The target is a PD(D/E)XK endonuclease domain-containing protein from Ktedonobacteraceae.

Target sequence: MLTRKVKNNTARKGEITETIVLAKLVELGYECLLPFGHDSRYDIAIDDGGKLIRVQCKTARYIEEIGCVHFPTVTTYARVGGKQHIRKGYKGQIEYFGVYCPDLGKVYLVPIEDAPEYEMTLRLQPTKNNQEKGVRWAKDYEV

Starting nanobody binder, numbered sequentially: QVQLVESGGGLVQPGRSLRLSCAASGYTVGIPYTAWYRQAPGKQRELVASIFSDGEIFYADSVKGRFTISRDNGKNTVYLQMNSLKPEDTAVYYCNVDLSDYWGQGTQVTVSS

Co-folded model of the target and the binder:
Amino acid sequence: MLTRKVKNNTARKGEITETIVLAKLVELGYECLLPFGHDSRYDIAIDDGGKLIRVQCKTARYIEEIGCVHFPTVTTYARVGGKQHIRKGYKGQIEYFGVYCPDLGKVYLVPIEDAPEYEMTLRLQPTKNNQEKGVRWAKDYEV
Amino acid sequence: QVQLVESGGGLVQPGRSLRLSCAASGYTVGIPYTAWYRQAPGKQRELVASIFSDGEIFYADSVKGRFTISRDNGKNTVYLQMNSLKPEDTAVYYCNVDLSDYWGQGTQVTVSS
């Protein structure tokens, strides 16, 4: 019987997300590559007939009261030696976000072109005011 | 790592107002999704209000029309203005940024005659 488990911290959650997104992409039949090192702006690449398709993995949360899946579309860095945080987007660096929502057990593949600058929501439930214009539905990105 | 400090709680009579503050030091470009939660004794923590990076706002039905969430980008602070307070609003109020797993001590709000 295995008896040792690591703590479920931010780094561990990222590892889980990358693993699940990778497994889904492989299951869907894509040829997946992993970047060497630890400074890449993407976590997974798909070799699509010689074209490199870069995927950044993000862990989402379901906000039940609002009825949406939410994830950041930036990475937040602390400045070296400073008290300020820098938020960096991914435009020009990736083609997709690979999004895992552990609350729902779902994976989404979201084109960078559809993602707002800082964060994205994907709706599962209609809004309380029945507004549907500009709504991004989770079902449209689910894989 | 972002540091969050909740403040502004207190003991007030029904019908009075309080303003809660959530200081999220360190951001130079827009505060991320920020939410106020509350937890009364013996109850689960519940979402009260939240504000997205683009300014979109959510309120729980129980506070709509009485509470206002706002953001001061110059001070990296999110506020919860609580008007027309009721005894049912008594709880510890927590600020949460970007749906973080970390929770501070919160700030106590007590509404009593």
């Amino acid at each position: 019987m295995l008896t040792r488990k690591v703590k479920n911290n931010t780094a561990r959650k990222g590892e889980i997300t990358e693993t699940i997104v990778l497994a889904k992409l492989v299951e869907l039949g894509y040829e997946c590559l992993l970047p060497f090192g630890h400074d890449s702006r993407y976590d997974i690449a798909i070799d699509d007939g010689g074209k490199l398709i870069r995927v950044q993995c993000k862990t989402a949360r379901y906000i039940e009261e609002i009825g949406c899946v939410h994830f950041p579309t930036v990475t937040t860095y602390a400045r070296v030696g400073g008290k300020q945080h820098i938020r960096k987007g991914y435009k020009g660096q990736i083609e997709y976000f690979g999004v895992y929502c552990p609350d729902l057990g779902k994976v989404y593949l979201v084109p960078i072109e559809d993602a707002p600058e800082y964060e994205m929501t994907l709706r599962l439930q209609p809004t309380k005011n029945n507004q549907e214009k500009g709504v991004r539905w989770a079902k449209d990105y689910e894989v | 790592q972002v540091q969050l400090v909740e403040s502004g709680g207190g003991l007030v009579q029904p019908g009075r107002s309080l303003r809660l503050s959530c200081a999220a030091s360190g951001y130079t470009v827009g505060i991320p999704y920020t939410a106020w939660y509350r937890q009364a004794p013996g109850k689960q923590r519940e979402l009260v209000a939240s504000i997205f990076s683009d300014g979109e706002i959510f309120y729980a039905d129980s506070v709509k029309g009485r509470f206002t969430i706002s953001r001061d980008n110059g001070k990296n602070t999110v506020y919860l203005q609580m008007n027309s307070l009721k005894p049912e609003d008594t709880a510890v109020y927590y600020c949460n940024v970007d749906l973080s797993d970390y929770w501070g001590q919160g700030t106590q709000v007590t509404v009593s005659s």

All structures and binding outcomes here are computed predictions, untested by experiment.

## Trial 1: positions 26, 28 and 98

The binder changes are glycine 26 to leucine, threonine 28 to aspartate and aspartate 98 to asparagine. Gly26 and Thr28 hydrogen-bond to the backbone of target His85, Thr28 also touches target Gln84, and Asp98 grazes target His70.

The binder's predicted hold is stronger, and this variant becomes the working design. Leu26 lies against target Gln84, while Asp28 contacts target Ile86 and bonds to the backbones of His85 and Arg87. A closer fit along this stretch may explain the gain.

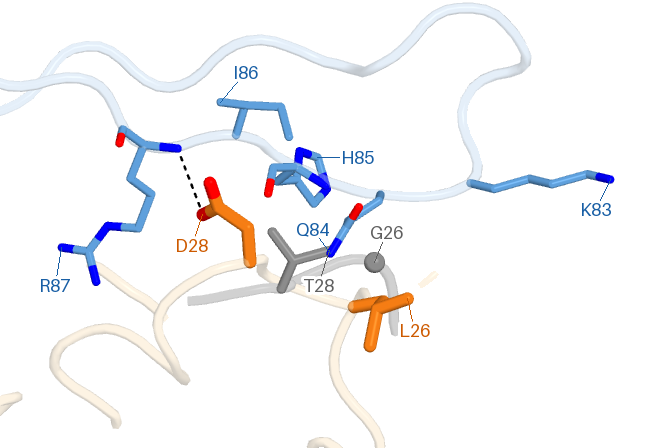
Threonine 28 to aspartate and glycine 26 to leucine near target Gln84 to Arg87, with old side chains gray, new ones orange and target residues blue. These views use one predicted model apiece and draw its polar contacts as dashes; only those that persist from model to model count as bonds in the text.

## Trial 2: positions 31 and 32

Next come isoleucine 31 to asparagine and proline 32 to serine. Ile31 brushes target Arg87, and Pro32 rests on it.

Predicted association improves, and both changes enter the working design. Asn31 meets target Tyr118, Ser32 grazes target Glu119, and binder Phe52 regains contact with Glu119. The loop may settle differently without proline, although backbone bonds to target His85 are lost.

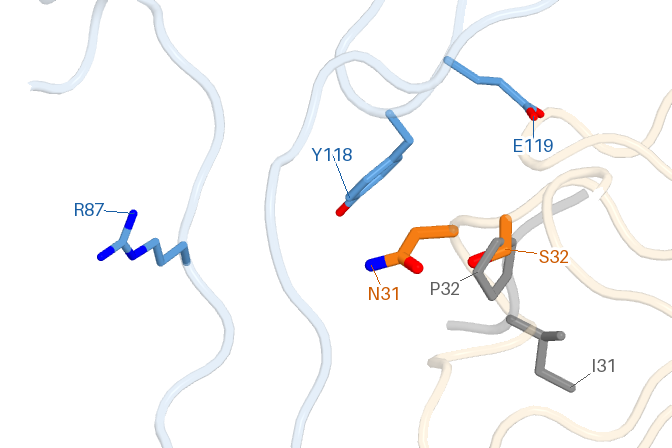
Proline 32 to serine and isoleucine 31 to asparagine beside target Arg87, Tyr118 and Glu119.

## Trial 3: positions 31, 33 and 52

This trial combines asparagine 31 to valine, tyrosine 33 to methionine and phenylalanine 52 to isoleucine. On the target, Asn31 touches Tyr118, Tyr33 touches Ile63, His70 and Glu119, and Phe52 spans Ile66, His70, Glu119 and Thr121.

Predicted binding is down, so the working design stands. Val31 and Met33 preserve the old contacts, but Ile52 only skims target Glu119 and Thr121. Losing the broad aromatic face is the likeliest cost.

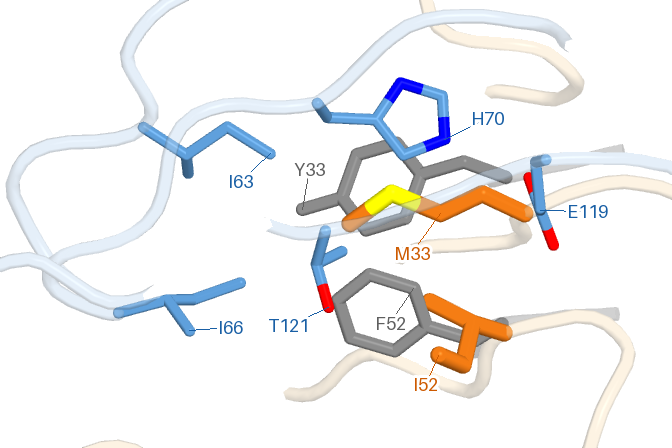
Tyrosine 33 to methionine and phenylalanine 52 to isoleucine among target Ile63, Ile66, His70, Glu119 and Thr121.

## Trial 4: positions 32 and 33

The changes are serine 32 to tyrosine and tyrosine 33 to valine. Ser32 grazes target Glu119, while Tyr33 covers target Ile63 and His70.

Modeled affinity falls far below the working design's. Tyr32 reaches target Val74 and hydrogen-bonds to Thr76, but Val33 misses target Ile63 and binder Phe52 leaves target Glu119. The new contacts apparently cannot offset those disturbed.

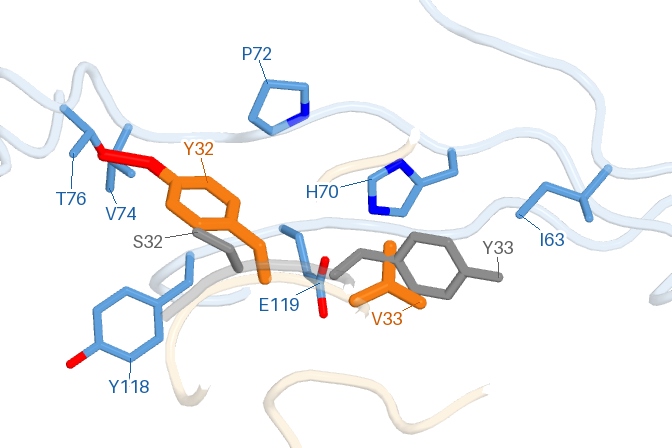
Tyrosine 33 to valine and serine 32 to tyrosine near target Ile63, His70, Val74 and Thr76.

## Trial 5: positions 33 and 58

Here tyrosine 33 to glutamine accompanies phenylalanine 58 to leucine. The two rings lie against target Ile63 and His70, and Glu65 and Ile66, respectively.

The predicted hold is much weaker, and the variant is dropped. No reliable binding arrangement emerges. Removing both rings may leave too little nonpolar surface against the target's isoleucines.

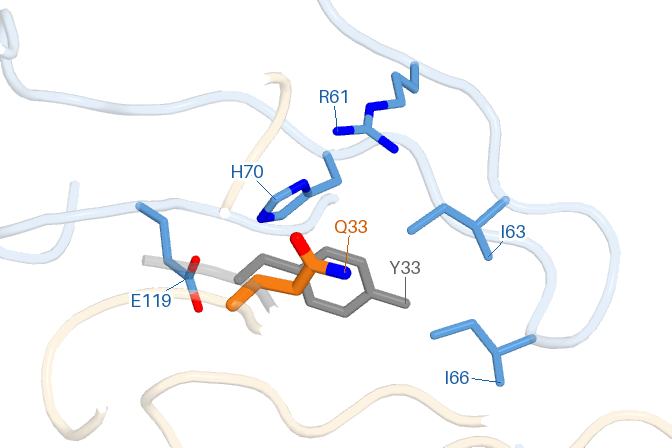
Tyrosine 33 to glutamine near target Ile63, His70 and Glu119.

## Trial 6: positions 99 and 101

The changes are leucine 99 to isoleucine and aspartate 101 to serine. Leu99 contacts target Arg61, Ile63 and His70, and Asp101 forms a salt bridge with target Lys13.

Association appears to deteriorate in the model, and neither change is kept. Ile99 retains the same partners, whereas Ser101 has no lasting contact. The missing charge pair may be responsible, though isoleucine's different branching could contribute.

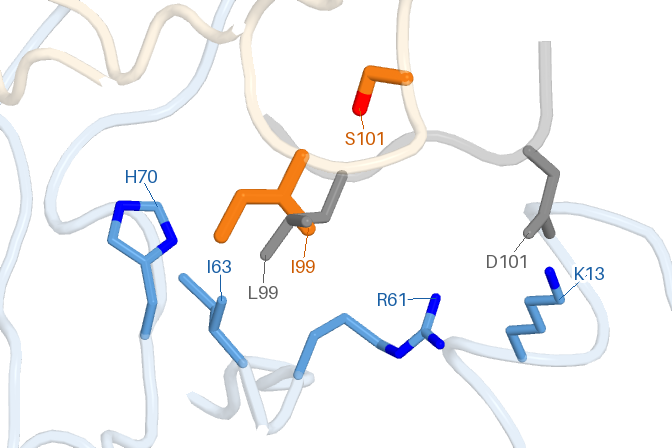
Leucine 99 to isoleucine and aspartate 101 to serine beside target Lys13, Arg61, Ile63 and His70.

## Trial 7: positions 26 and 33

Leucine 26 to isoleucine is paired with tyrosine 33 to threonine. Leu26 now touches target Arg79, and Tyr33 covers target Ile63 and His70.

The prediction is for weaker binding, leaving the working design unchanged. Ile26 contacts target His85 and bonds to its backbone. Thr33 hydrogen-bonds to target Glu119 but seems too short to replace the ring's packing.

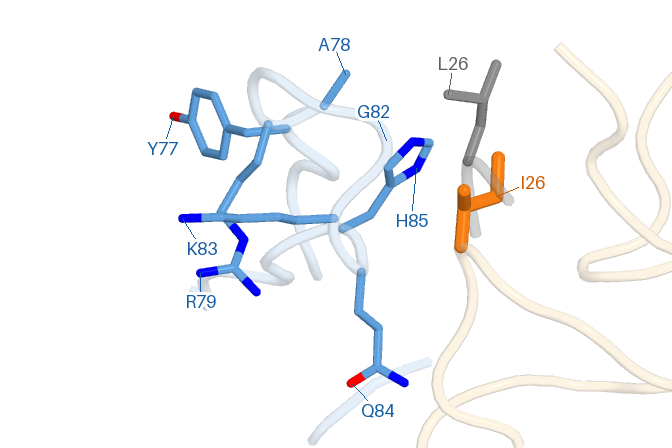
Leucine 26 to isoleucine near target Arg79 and His85.

## Trial 8: positions 26 and 99

This trial joins leucine 26 to phenylalanine with leucine 99 to aspartate. Leu26 touches target Arg79, and Leu99 sits against target Arg61, Ile63 and His70.

Computed affinity decreases sharply, and the pair is discarded. Phe26 finds target Lys83 and His85, but Asp99 keeps only target Arg61. Despite that nearby positive charge, a carboxylate, which is costly to strip of water, probably suits this partly nonpolar patch poorly.

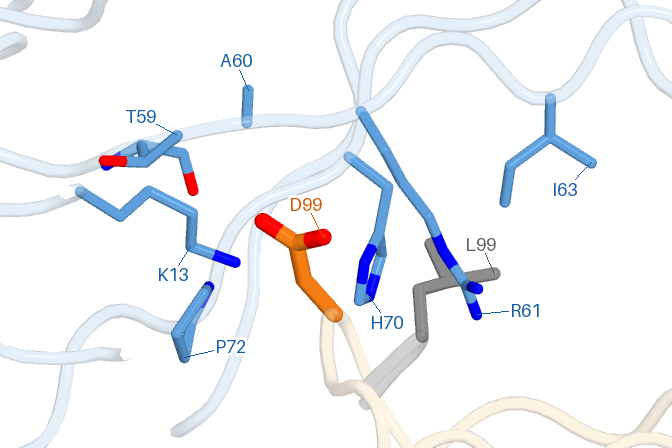
Leucine 99 to aspartate facing target Arg61, Ile63 and His70.

## Trial 9: positions 57 and 99

The changes are isoleucine 57 to threonine and leucine 99 to phenylalanine. Ile57 has no consistent target partner, while Leu99 meets target Arg61, Ile63 and His70.

The modeled hold is stronger, making this the working design. Phe99 touches the same residues, and Thr57 still has no partner. Binder Leu26 and Tyr27 gain contact with target His85, while binder Tyr33 loosens. The larger ring at 99 plausibly fills its patch better, though its effect is not isolated.

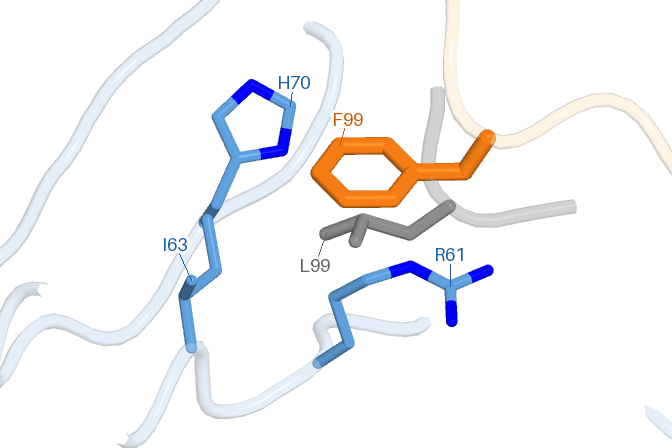
Leucine 99 to phenylalanine against target Arg61, Ile63 and His70.

## Trial 10: positions 26 and 52

Leucine 26 to tyrosine comes with phenylalanine 52 to tyrosine. Leu26 lies against target Gly82 and His85, and Phe52 against target Ile66, His70, Glu119 and Thr121.

Predicted association deteriorates markedly, and the working design stays. The binder cannot be placed with confidence. A hydroxyl at 52 might crowd a snug site, but the bulkier residue at 26 could equally be responsible.

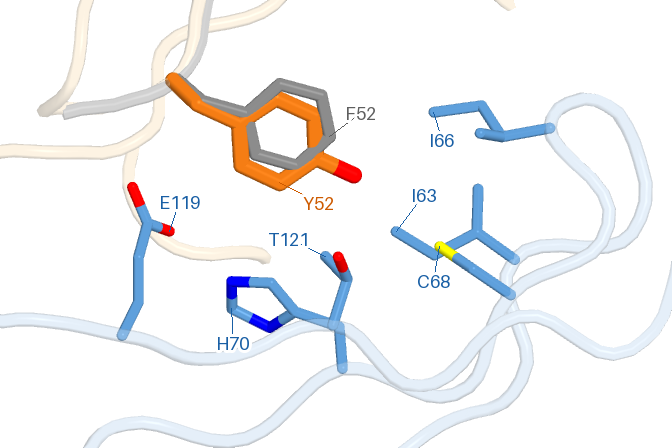
Phenylalanine 52 to tyrosine, overlaid on the earlier design's pose, near target Ile66, His70, Glu119 and Thr121.

## Trial 11: positions 26 and 31

Two changes restore starting residues: leucine 26 to glycine and asparagine 31 to isoleucine. Leu26 touches target Gly82 and His85, while Asn31 touches target Tyr118 and bonds through its backbone to Arg87.

Computed binding is down, so neither is kept. Gly26 only brushes target Ala78 and His85. Ile31 contacts target Thr76, Arg87 and Tyr118 without the hydrogen bond. Weaker anchoring at either position could explain the decline.

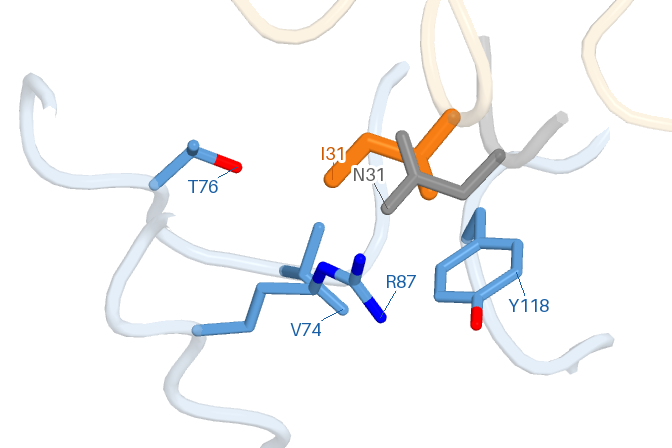
Asparagine 31 to isoleucine near target Thr76, Arg87 and Tyr118.

## Trial 12: positions 26, 31 and 98

The changes are leucine 26 to serine, asparagine 31 to tryptophan and asparagine 98 to tyrosine. On the target, Leu26 contacts Gly82 and His85, Asn31 engages Arg87 and Tyr118, and Asn98 grazes Arg87.

Predicted affinity drops steeply, and the variant is set aside. Trp31 spreads over target His85, Ile86, Arg87 and Tyr118, and Tyr98 reaches target Arg61. Ser26 keeps only a backbone bond to target His85. The added bulk apparently cannot compensate for lost packing at 26 and the lost hydrogen bond at 31.

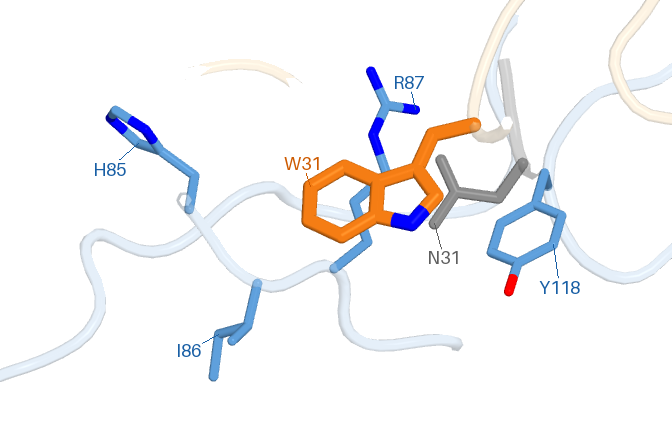
Asparagine 31 to tryptophan among target His85, Ile86, Arg87 and Tyr118.

## Trial 13: positions 31 and 58

Asparagine 31 to isoleucine returns, with phenylalanine 58 to tyrosine. Asn31 engages target Arg87 and Tyr118, and Phe58 rests on target Glu65 and Ile66.

The expected hold is weaker, and the working design remains. Tyr58 keeps its partners, but Ile31 again lacks the bond to target Arg87, and binder Leu26 and Tyr27 leave target His85. This echoes trial 11, suggesting that asparagine helps position the loop.

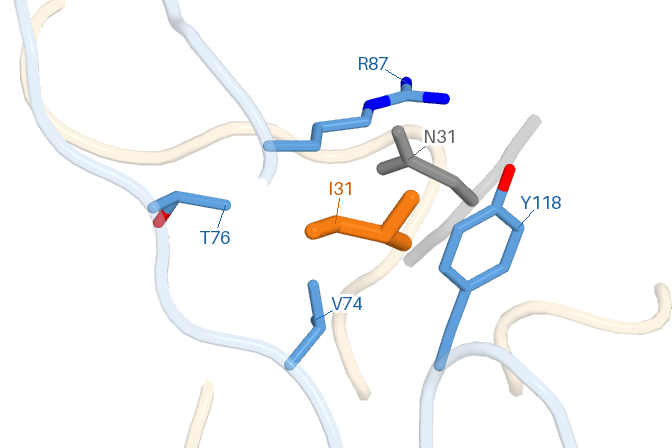
Asparagine 31 to isoleucine beside target Arg87 and Tyr118.

## Trial 14: positions 50, 53 and 99

This trial combines serine 50 to phenylalanine, serine 53 to valine and phenylalanine 99 to threonine. On the target, Ser50 skims Ile66, Ser53 touches Tyr118 and hydrogen-bonds to Glu119, and Phe99 covers Arg61, Ile63 and His70.

Modeled association worsens greatly, and nothing carries forward. No dependable arrangement is found. Valine lacks a hydroxyl for target Glu119 and threonine offers little packing surface, so several losses may combine.

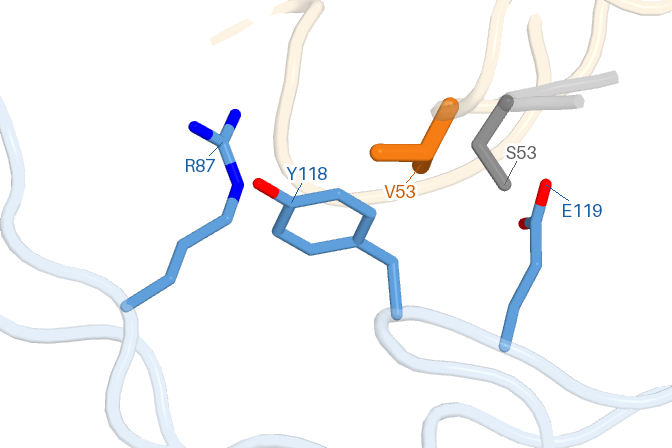
Serine 53 to valine near target Arg87, Tyr118 and Glu119.

## Trial 15: positions 27 and 32

The changes are tyrosine 27 to arginine and serine 32 to glycine. Tyr27 lies against target His85, and Ser32 lightly touches target Arg87 and Glu119.

Predicted binding is far down, and both are rejected. Arg27 merely grazes target Gln84, Gly32 skims target Glu119, and binder Leu26 and Asn31 lose their backbone bonds to the target. Positive charge near the target's arginines, or glycine's flexibility, may unsettle the loop.

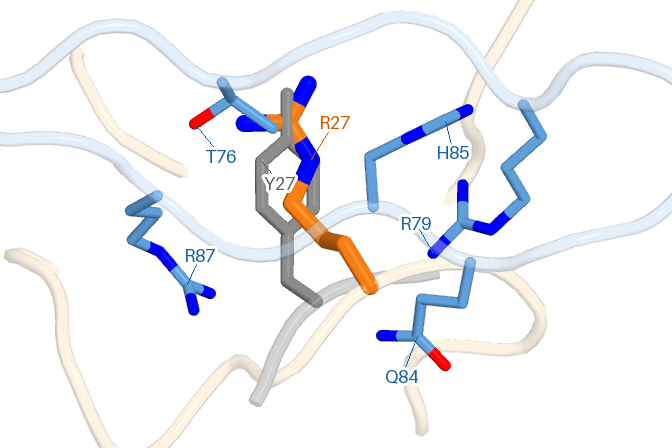
Tyrosine 27 to arginine near target Arg79, Gln84, His85 and Arg87.

## Trial 16: positions 28 and 52

Aspartate 28 to asparagine accompanies phenylalanine 52 to arginine. Asp28 brushes target Gln84, while Phe52 spans target Ile66, His70, Glu119 and Thr121.

Computed affinity is greatly reduced, and the working design stands. The binder's placement becomes uncertain. Arginine could in principle pair with target Glu119, but it probably replaces the ring's nonpolar packing poorly.

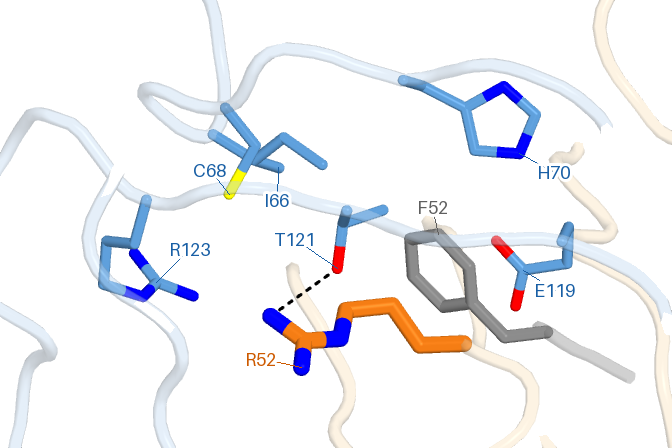
Phenylalanine 52 to arginine near target Ile66, His70, Glu119 and Thr121.

## Trial 17: positions 33, 52 and 98

The changes are tyrosine 33 to arginine, phenylalanine 52 to alanine and asparagine 98 to proline. On the target, Tyr33 now only skims Ile63, Ile66, His70 and Glu119, Phe52 covers Ile66, His70, Glu119 and Thr121, and Asn98 grazes Arg87.

The predicted hold is far weaker, and the variant is dropped. No convincing complex emerges. Alanine probably leaves a gap, while the new charge and proline's rigidity may add to the cost.

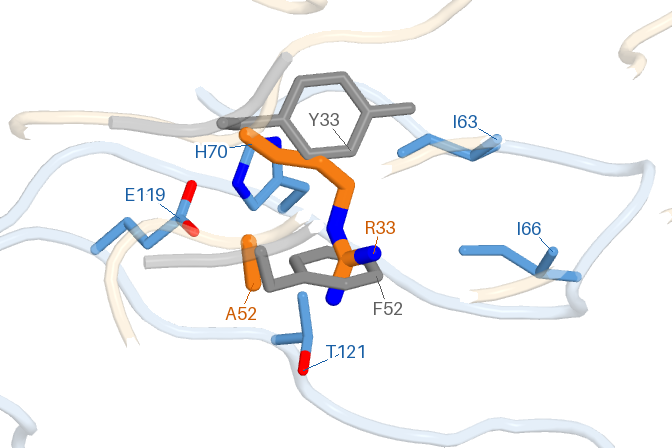
Tyrosine 33 to arginine and phenylalanine 52 to alanine near target Ile63, Ile66, His70, Glu119 and Thr121.

## What the target favors

The best design comes from trial 9 and carries Leu26, Asp28, Asn31, Ser32, Thr57, Asn98 and Phe99. Its interface is modeled with confidence, and it is predicted to bind far better than the starting nanobody.

Final sequence: QVQLVESGGGLVQPGRSLRLSCAASLYDVGNSYTAWYRQAPGKQRELVASIFSDGETFYADSVKGRFTISRDNGKNTVYLQMNSLKPEDTAVYYCNVNFSDYWGQGTQVTVSS

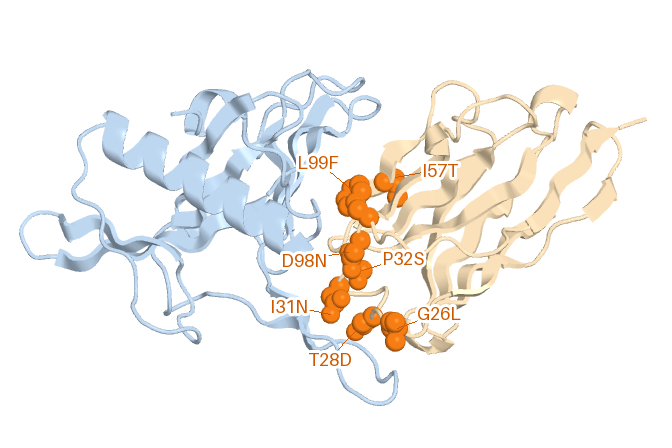
The final complex, with the target pale blue, the binder pale orange and side chains that differ from the start as orange spheres.

The predictions favor nonpolar packing around target Ile63, Ile66 and His70. Binder Phe99 covers target Arg61, Ile63 and His70, binder Phe52 spans target Ile66, His70, Glu119 and Thr121, and binder Phe58 and Leu47 rest on target Glu65 and Ile66. In the binder's first antigen-binding loop (CDR1), they favor leucine at 26 and an aromatic ring at 27 against target His85, and asparagine at 31 beside target Arg87 and Tyr118. Binder position 53 suits a small hydrogen-bond donor for target Glu119.

Because changes always come in groups, these individual preferences are inferences. The predictions argue against small polar or acidic residues at binder position 99, bulk at 31 or 32, and replacing Phe52 or Tyr33, even though the latter ends with only light contacts.